# Designing a nanobody against a WGR domain-containing protein

The target is a WGR domain-containing protein from *Lichenibacterium ramalinae*.

Target sequence: MEHSPLGRQVTRAGVTVRVLIYRVPSEDLRWTLEIEDRLGGSTCWNRTFATAQEAYDVFEQHVRLEGIRSFTEPAARS

Starting nanobody, numbered sequentially along the chain: QVQLVESGGGLVQAGGSLRLSCAASGFTDPIKIEAWYRQAPGKEREWVAAINYVLGIIKYADSVKGRFTISRDNAKNTVYLQMNSLKPEDTAVYYCYVKSGGDYWGQGTQVTVSA

In silico complex, binder last:
Amino acid sequence: MEHSPLGRQVTRAGVTVRVLIYRVPSEDLRWTLEIEDRLGGSTCWNRTFATAQEAYDVFEQHVRLEGIRSFTEPAARS
Amino acid sequence: QVQLVESGGGLVQAGGSLRLSCAASGFTDPIKIEAWYRQAPGKEREWVAAINYVLGIIKYADSVKGRFTISRDNAKNTVYLQMNSLKPEDTAVYYCYVKSGGDYWGQGTQVTVSA
């Protein structure tokens, strides 16, 4: 398993998440994006990315549009 | 008519595994979210796992991450919850939930985990 150095902890508005960008090059050269936090569990994108930078940019866009607190909230609210 | 039919619940010893299924039919609007919730006696219903198709993400509650996996078989129009390393605390009625043109809930399936 290979981890990109673009993966790191990110803190915004007092919320910290760990950004994981990784692949198994012997099986797939594309990258997986996963966000870990201790308040709401884990979030994974259900697609892979051609580059680690693309994966990181998707994370940043998600934070911009939905806020970092979206990772700690339920995906399906009633 | 929208139908959500849950199955796969039962009694299992701690450390065991179960696979829940939720077969969906009758939806005319695009499915936006598919999820599993659970409710233990005397407690509020809580979110467990979800697929959000609008955002393209899969989420897990902290209490189940690493042990539970949500997945979908598009050919069967069925969503699954694979539950591994079960604990007595996982004992609850598990509900399938779908957000589409509205909010839809299954009837629930009982999962009981004995010590």

Nothing here is measured in a lab: the structures and the effects of the mutations are all computed predictions.

## CDR2 and the neighboring loops

The first design pairs two mutations in the binder's CDR2 loop. Ala50 grazes the target's Ala75, and Leu55 rests against its Glu66. Introduce A50V and L55P and what you get is a decline in predicted binding. No reliable pose emerges. Proline may constrain the loop, or valine may crowd its neighbors.

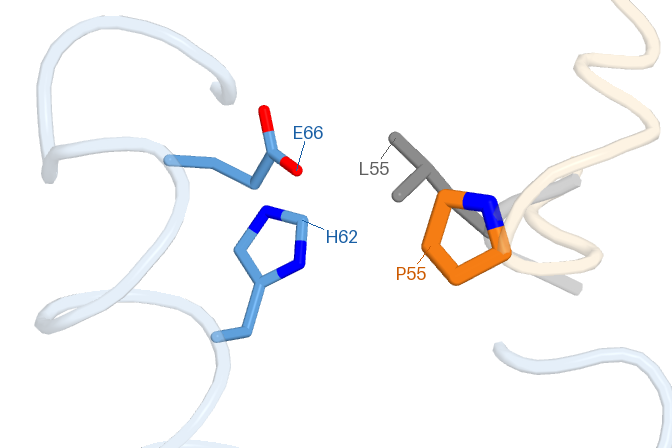
L55P near the target's His62 and Glu66, with the old side chain gray, the new one orange and target residues blue. In every panel, a dashed line is a polar contact in that particular model; the text goes by what most predictions agree on, which may be fewer bonds.

The binder's Asp103, in CDR3, has no lasting contact with the target. The D103N substitution reduces predicted affinity and leaves the pose uncertain. It removes a negative charge, but the contacts offer no explanation.

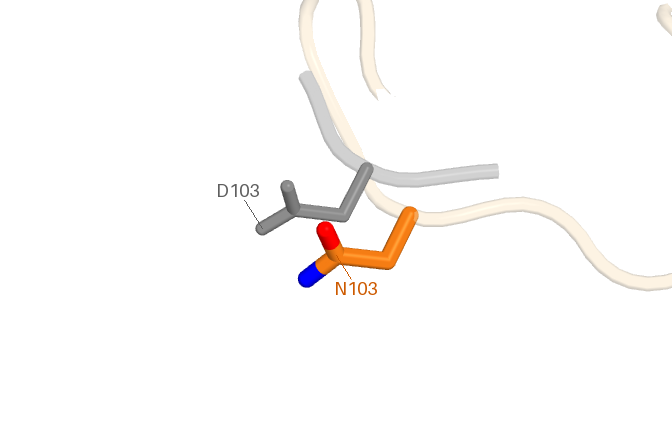
D103N, with no target residue close enough to draw.

Next come N52T, L55I and Y97S. Asn52 brushes the target's Ala75, Leu55 meets its Glu66, and Tyr97 in CDR3 lies against its Ala76. Incorporating all three is expected to reduce affinity. The complex has no dependable pose, and the blame cannot be divided.

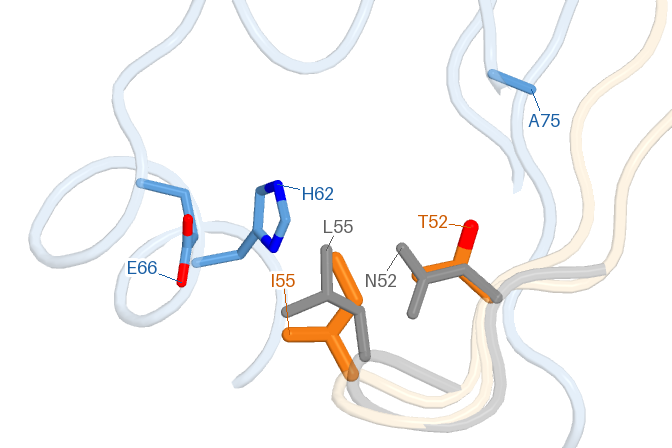
L55I and N52T near the target's His62, Glu66 and Ala75.

Ile33 in CDR1 leans on the target's Ala76, while Ile57 in CDR2 covers its Thr43 and Trp45. The modelled effect of I33S and I57K, judged against the running best, is a reduction in binding. The pose becomes uncertain, plausibly because polar side chains replace two hydrophobic contacts.

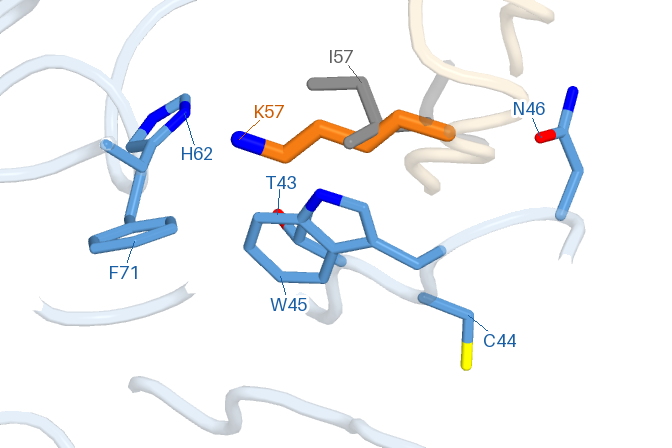
I57K laid onto the earlier pose, near the target's Thr43, Trp45 and Phe71.

N52G alone removes the side chain that brushes the target's Ala75. Introduce it and predicted binding declines, again without a convincing pose. With so little contact to lose, the cost may come from glycine loosening CDR2.

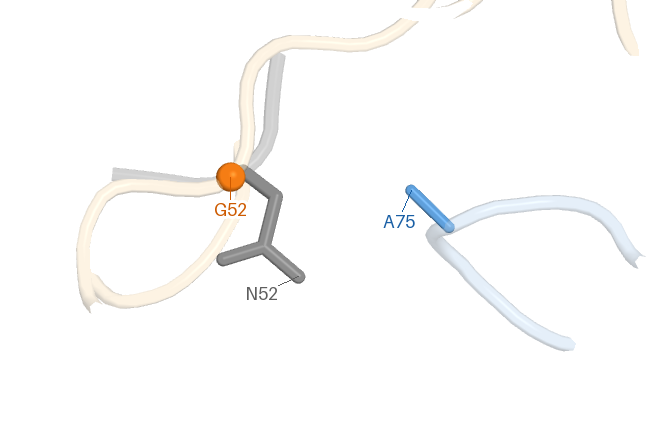
N52G beside the target's Ala75.

## Along the target's strand

The binder's Ile58 makes a backbone hydrogen bond with the target's Cys44 and presses its side chain against Asn46. Tyr97 touches the target's Ala76. Together, the I58V and Y97T substitutions are about neutral for predicted affinity. Val58 keeps the backbone bond, but both side-chain contacts disappear, suggesting that neither is essential. The starting design remains the running best.

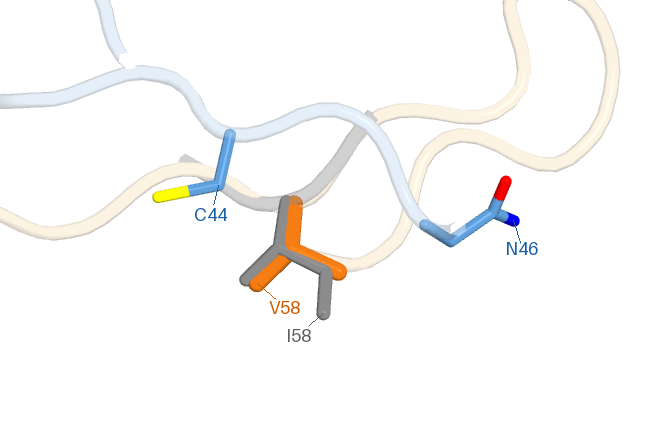
I58V beside the target's Cys44 and Asn46.

I58T changes the same strand-pairing residue, alongside K32D at a CDR1 position with no stable target contact. Incorporating both is predicted to boost affinity, and this becomes the running best. Thr58 keeps the bond to the target's Cys44 and adds hydrogen bonding to Asn46, whose amide should suit a hydroxyl neighbor. Asp32 makes no stable contact either, though its reversed charge could contribute.

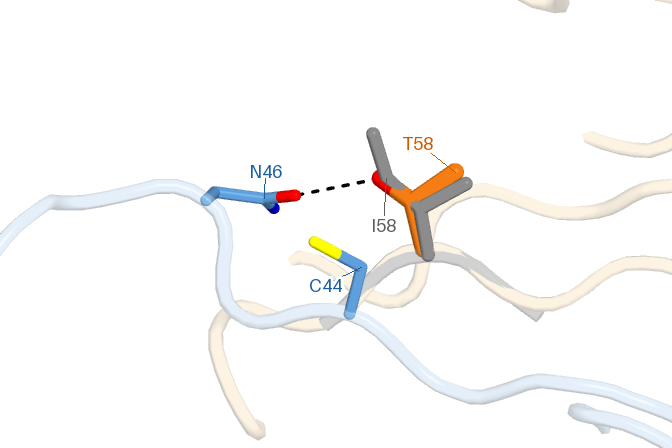
I58T beside the target's Cys44 and Asn46.

T58R now replaces that hydroxyl with a long, charged side chain. Its computed effect on binding, judged against the running best, is roughly neutral, so Thr58 stays. Arg58 holds the target's Cys44 through the backbone but loses the bonds to Asn46. Those bonds therefore seem dispensable, at least with another polar residue here.

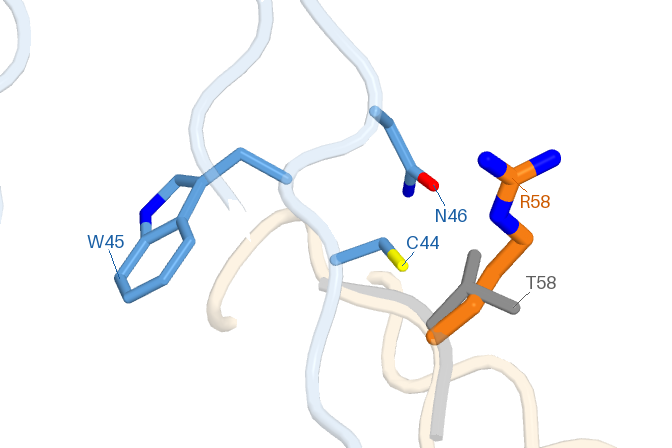
T58R near the target's Cys44, Trp45 and Asn46.

Leu55 still lies against the target's Glu66. Introduce L55S and the result is weaker predicted binding. Ser55 gives up that contact and bonds through its backbone to the target's Asn46. The binder's Gly56 loses its own bond to Asn46, Ile57 leaves the target's Thr43, and Tyr37 and Tyr97 replace Ile33 against Ala76. Leucine's size and shape may help seat the loop, which would also fit the earlier proline and isoleucine designs.

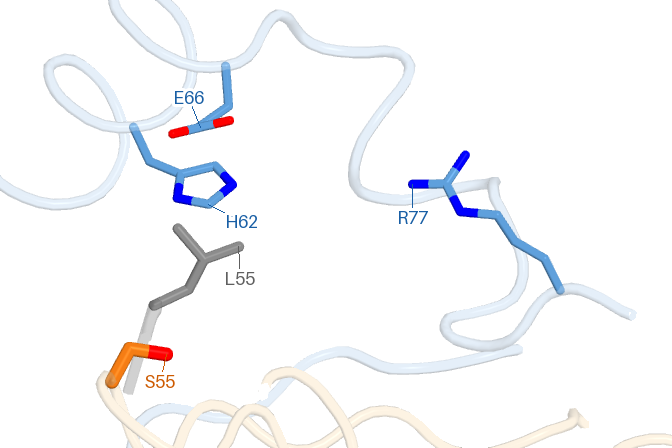
L55S with the target's His62, Glu66 and Arg77.

## Around the target's tail

In the running best, the binder's Asn52 lightly touches the target's Asn46, Ala75 and Arg77. The N52D substitution enhances predicted affinity and is carried forward. Asp52 only skims Asn46 and Ala75, so direct contacts do not explain the gain. A likely reason is that aspartate keeps asparagine's shape, unlike glycine or threonine, while placing a negative charge near the positive Arg77.

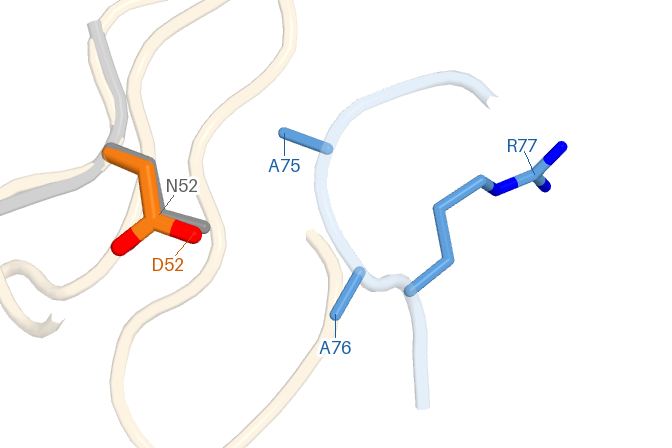
N52D near the target's Ala75, Ala76 and Arg77.

The next design combines P30D and T58I. Pro30 in CDR1 has no persistent target contact, while Thr58 bonds to the target's Cys44 and Asn46. Incorporating the pair is expected to reduce affinity. Asp30 finds no partner, Ile58 trades the Asn46 hydrogen bond for packing, and the binder's Lys59 loses a bond to the target's Thr43. A less polar position 58 may be responsible, but P30D could matter too.

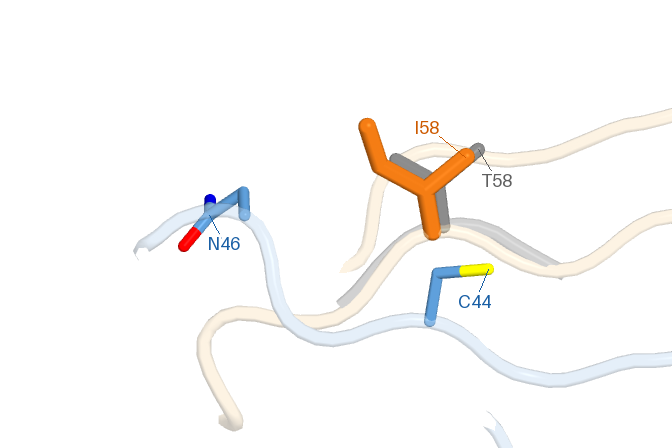
T58I beside the target's Cys44 and Asn46.

Y53L and V54T change CDR2 residues with no regular target contact, while K99Y changes a CDR3 lysine that just reaches the target's Ala76 and Arg77. Their predicted effect on binding is an improvement, and all three join the running best. Tyr99 and Ile33 now pack against Arg77, Thr54 grazes it, and Leu53 remains uninvolved. Replacing lysine may relieve charge repulsion and offer arginine an aromatic face, although no design tests K99Y alone.

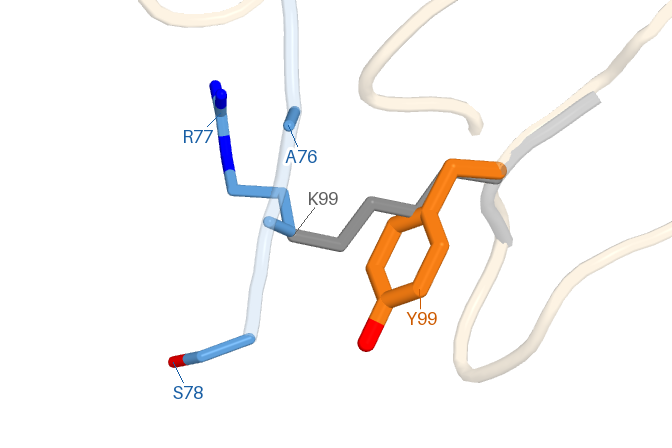
K99Y near the target's Ala76, Arg77 and Ser78.

## CDR2 between strand and tail

Thr54 grazes the target's Arg77, Ile57 covers its Thr43 and Trp45, and Thr58 bonds to its Cys44 and Asn46. Introduce T54G, I57T and T58I and you get a steep decline in predicted binding. Thr57 keeps the same partners, but Gly54 loses Arg77 and Ile58 loses Asn46. The binder's Lys59 also drops its bonds to the target's Thr43 and Phe71 and its contact with Pro74. Together, the mutations may unseat this stretch of CDR2.

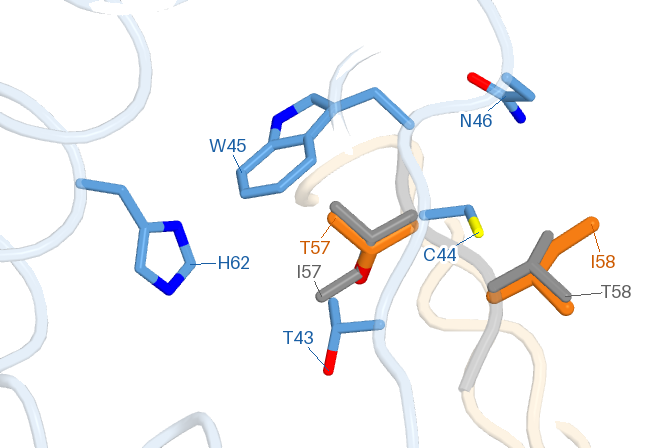
I57T and T58I near the target's Thr43, Cys44, Trp45 and Asn46.

T54V and T58I restore the starting residues at two of those positions, removing the hydroxyls near the target's Arg77 and Asn46. These substitutions reduce modelled affinity. Val54 still grazes Arg77, while Ile58 keeps only the backbone bond to Cys44. Every return to Ile58 has fared worse, hinting at a preference for polarity, though always in company with other mutations.

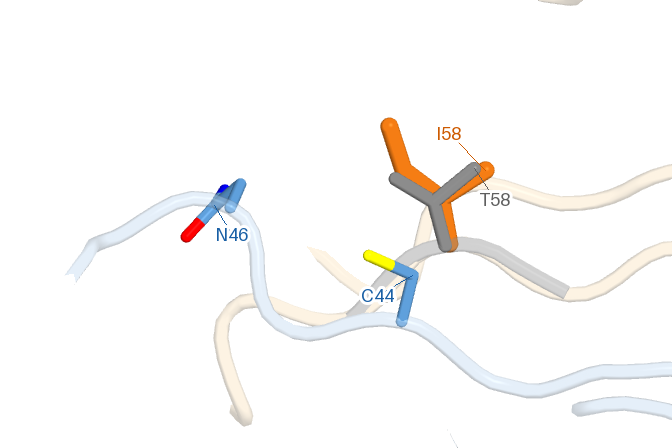
T58I with the target's Cys44 and Asn46.

The binder's Gly56 makes a backbone hydrogen bond with the target's Asn46. Incorporating G56N is predicted to cut affinity sharply. Yet Asn56 keeps that bond and adds both hydrogen bonding and packing with Asn46. The contacts do not explain the loss; the turn may need a backbone shape that glycine adopts most easily.

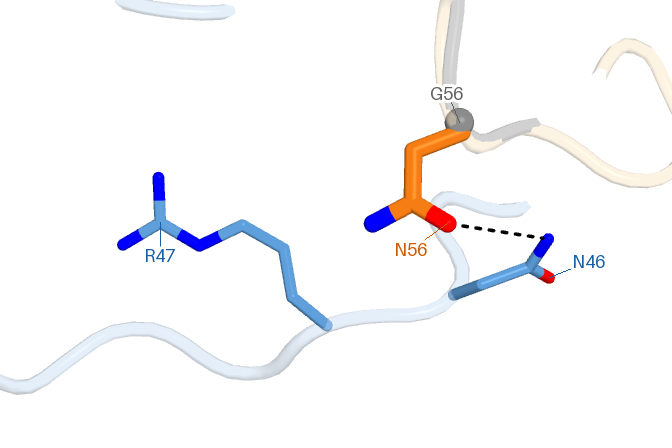
G56N near the target's Asn46 and Arg47.

Ile33 now spans the target's Ala75, Ala76 and Arg77, Ala50 skims Ala75, and Ile57 covers Thr43 and Trp45. The computed effect of I33L, A50G and I57M, judged against the running best, is a large reduction in binding, with no trustworthy pose. Leucine and methionine are both hydrophobic, so isoleucine's particular shape may matter, or Gly50 may destabilize the binder.

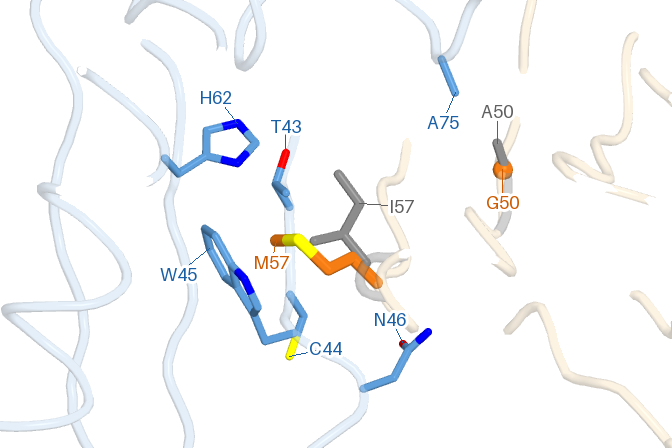
I57M and A50G laid onto the earlier pose, near the target's Thr43, Trp45 and Ala75.

## The whole interface

The best design carries K32D, N52D, Y53L, V54T, I58T and K99Y. It is predicted to bind far better than the start, with moderate confidence in the modelled interface.

Final sequence: QVQLVESGGGLVQAGGSLRLSCAASGFTDPIDIEAWYRQAPGKEREWVAAIDLTLGITKYADSVKGRFTISRDNAKNTVYLQMNSLKPEDTAVYYCYVYSGGDYWGQGTQVTVSA

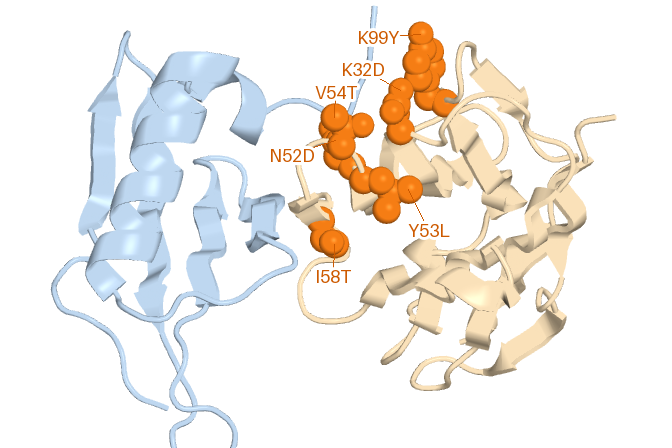
The final complex, with the target pale blue, the binder pale orange and side chains that differ from the start as orange spheres.

The predictions favor a binder that pairs with the target's strand, with Gly56, Thr58 and Tyr60 making backbone bonds to the target's Asn46, Cys44 and Ser42. They favor glycine at 56, a polar residue at 58, leucine at 55 against the target's Glu66, and isoleucine at 57 over its Thr43 and Trp45.

At the target's tail, they favor hydrophobic packing from Ile33 and Trp47, and an acidic and an aromatic partner for Arg77: in the final model, Asp52 forms a salt bridge with it and Tyr99 packs against it. The binder's Lys59 links strand and tail, bonding to the target's Thr43 and the backbone of Ser70, Phe71 and Glu73, while Lys65 forms a salt bridge with the target's Glu36. Neither lysine is tested by mutation.

The predictions argue against adding a side chain at 56, shrinking Leu55, putting glycine at 52 or neutralizing Asp103. Replacing Ile33 or Ile57 also looks risky, though that evidence comes only from combined mutations.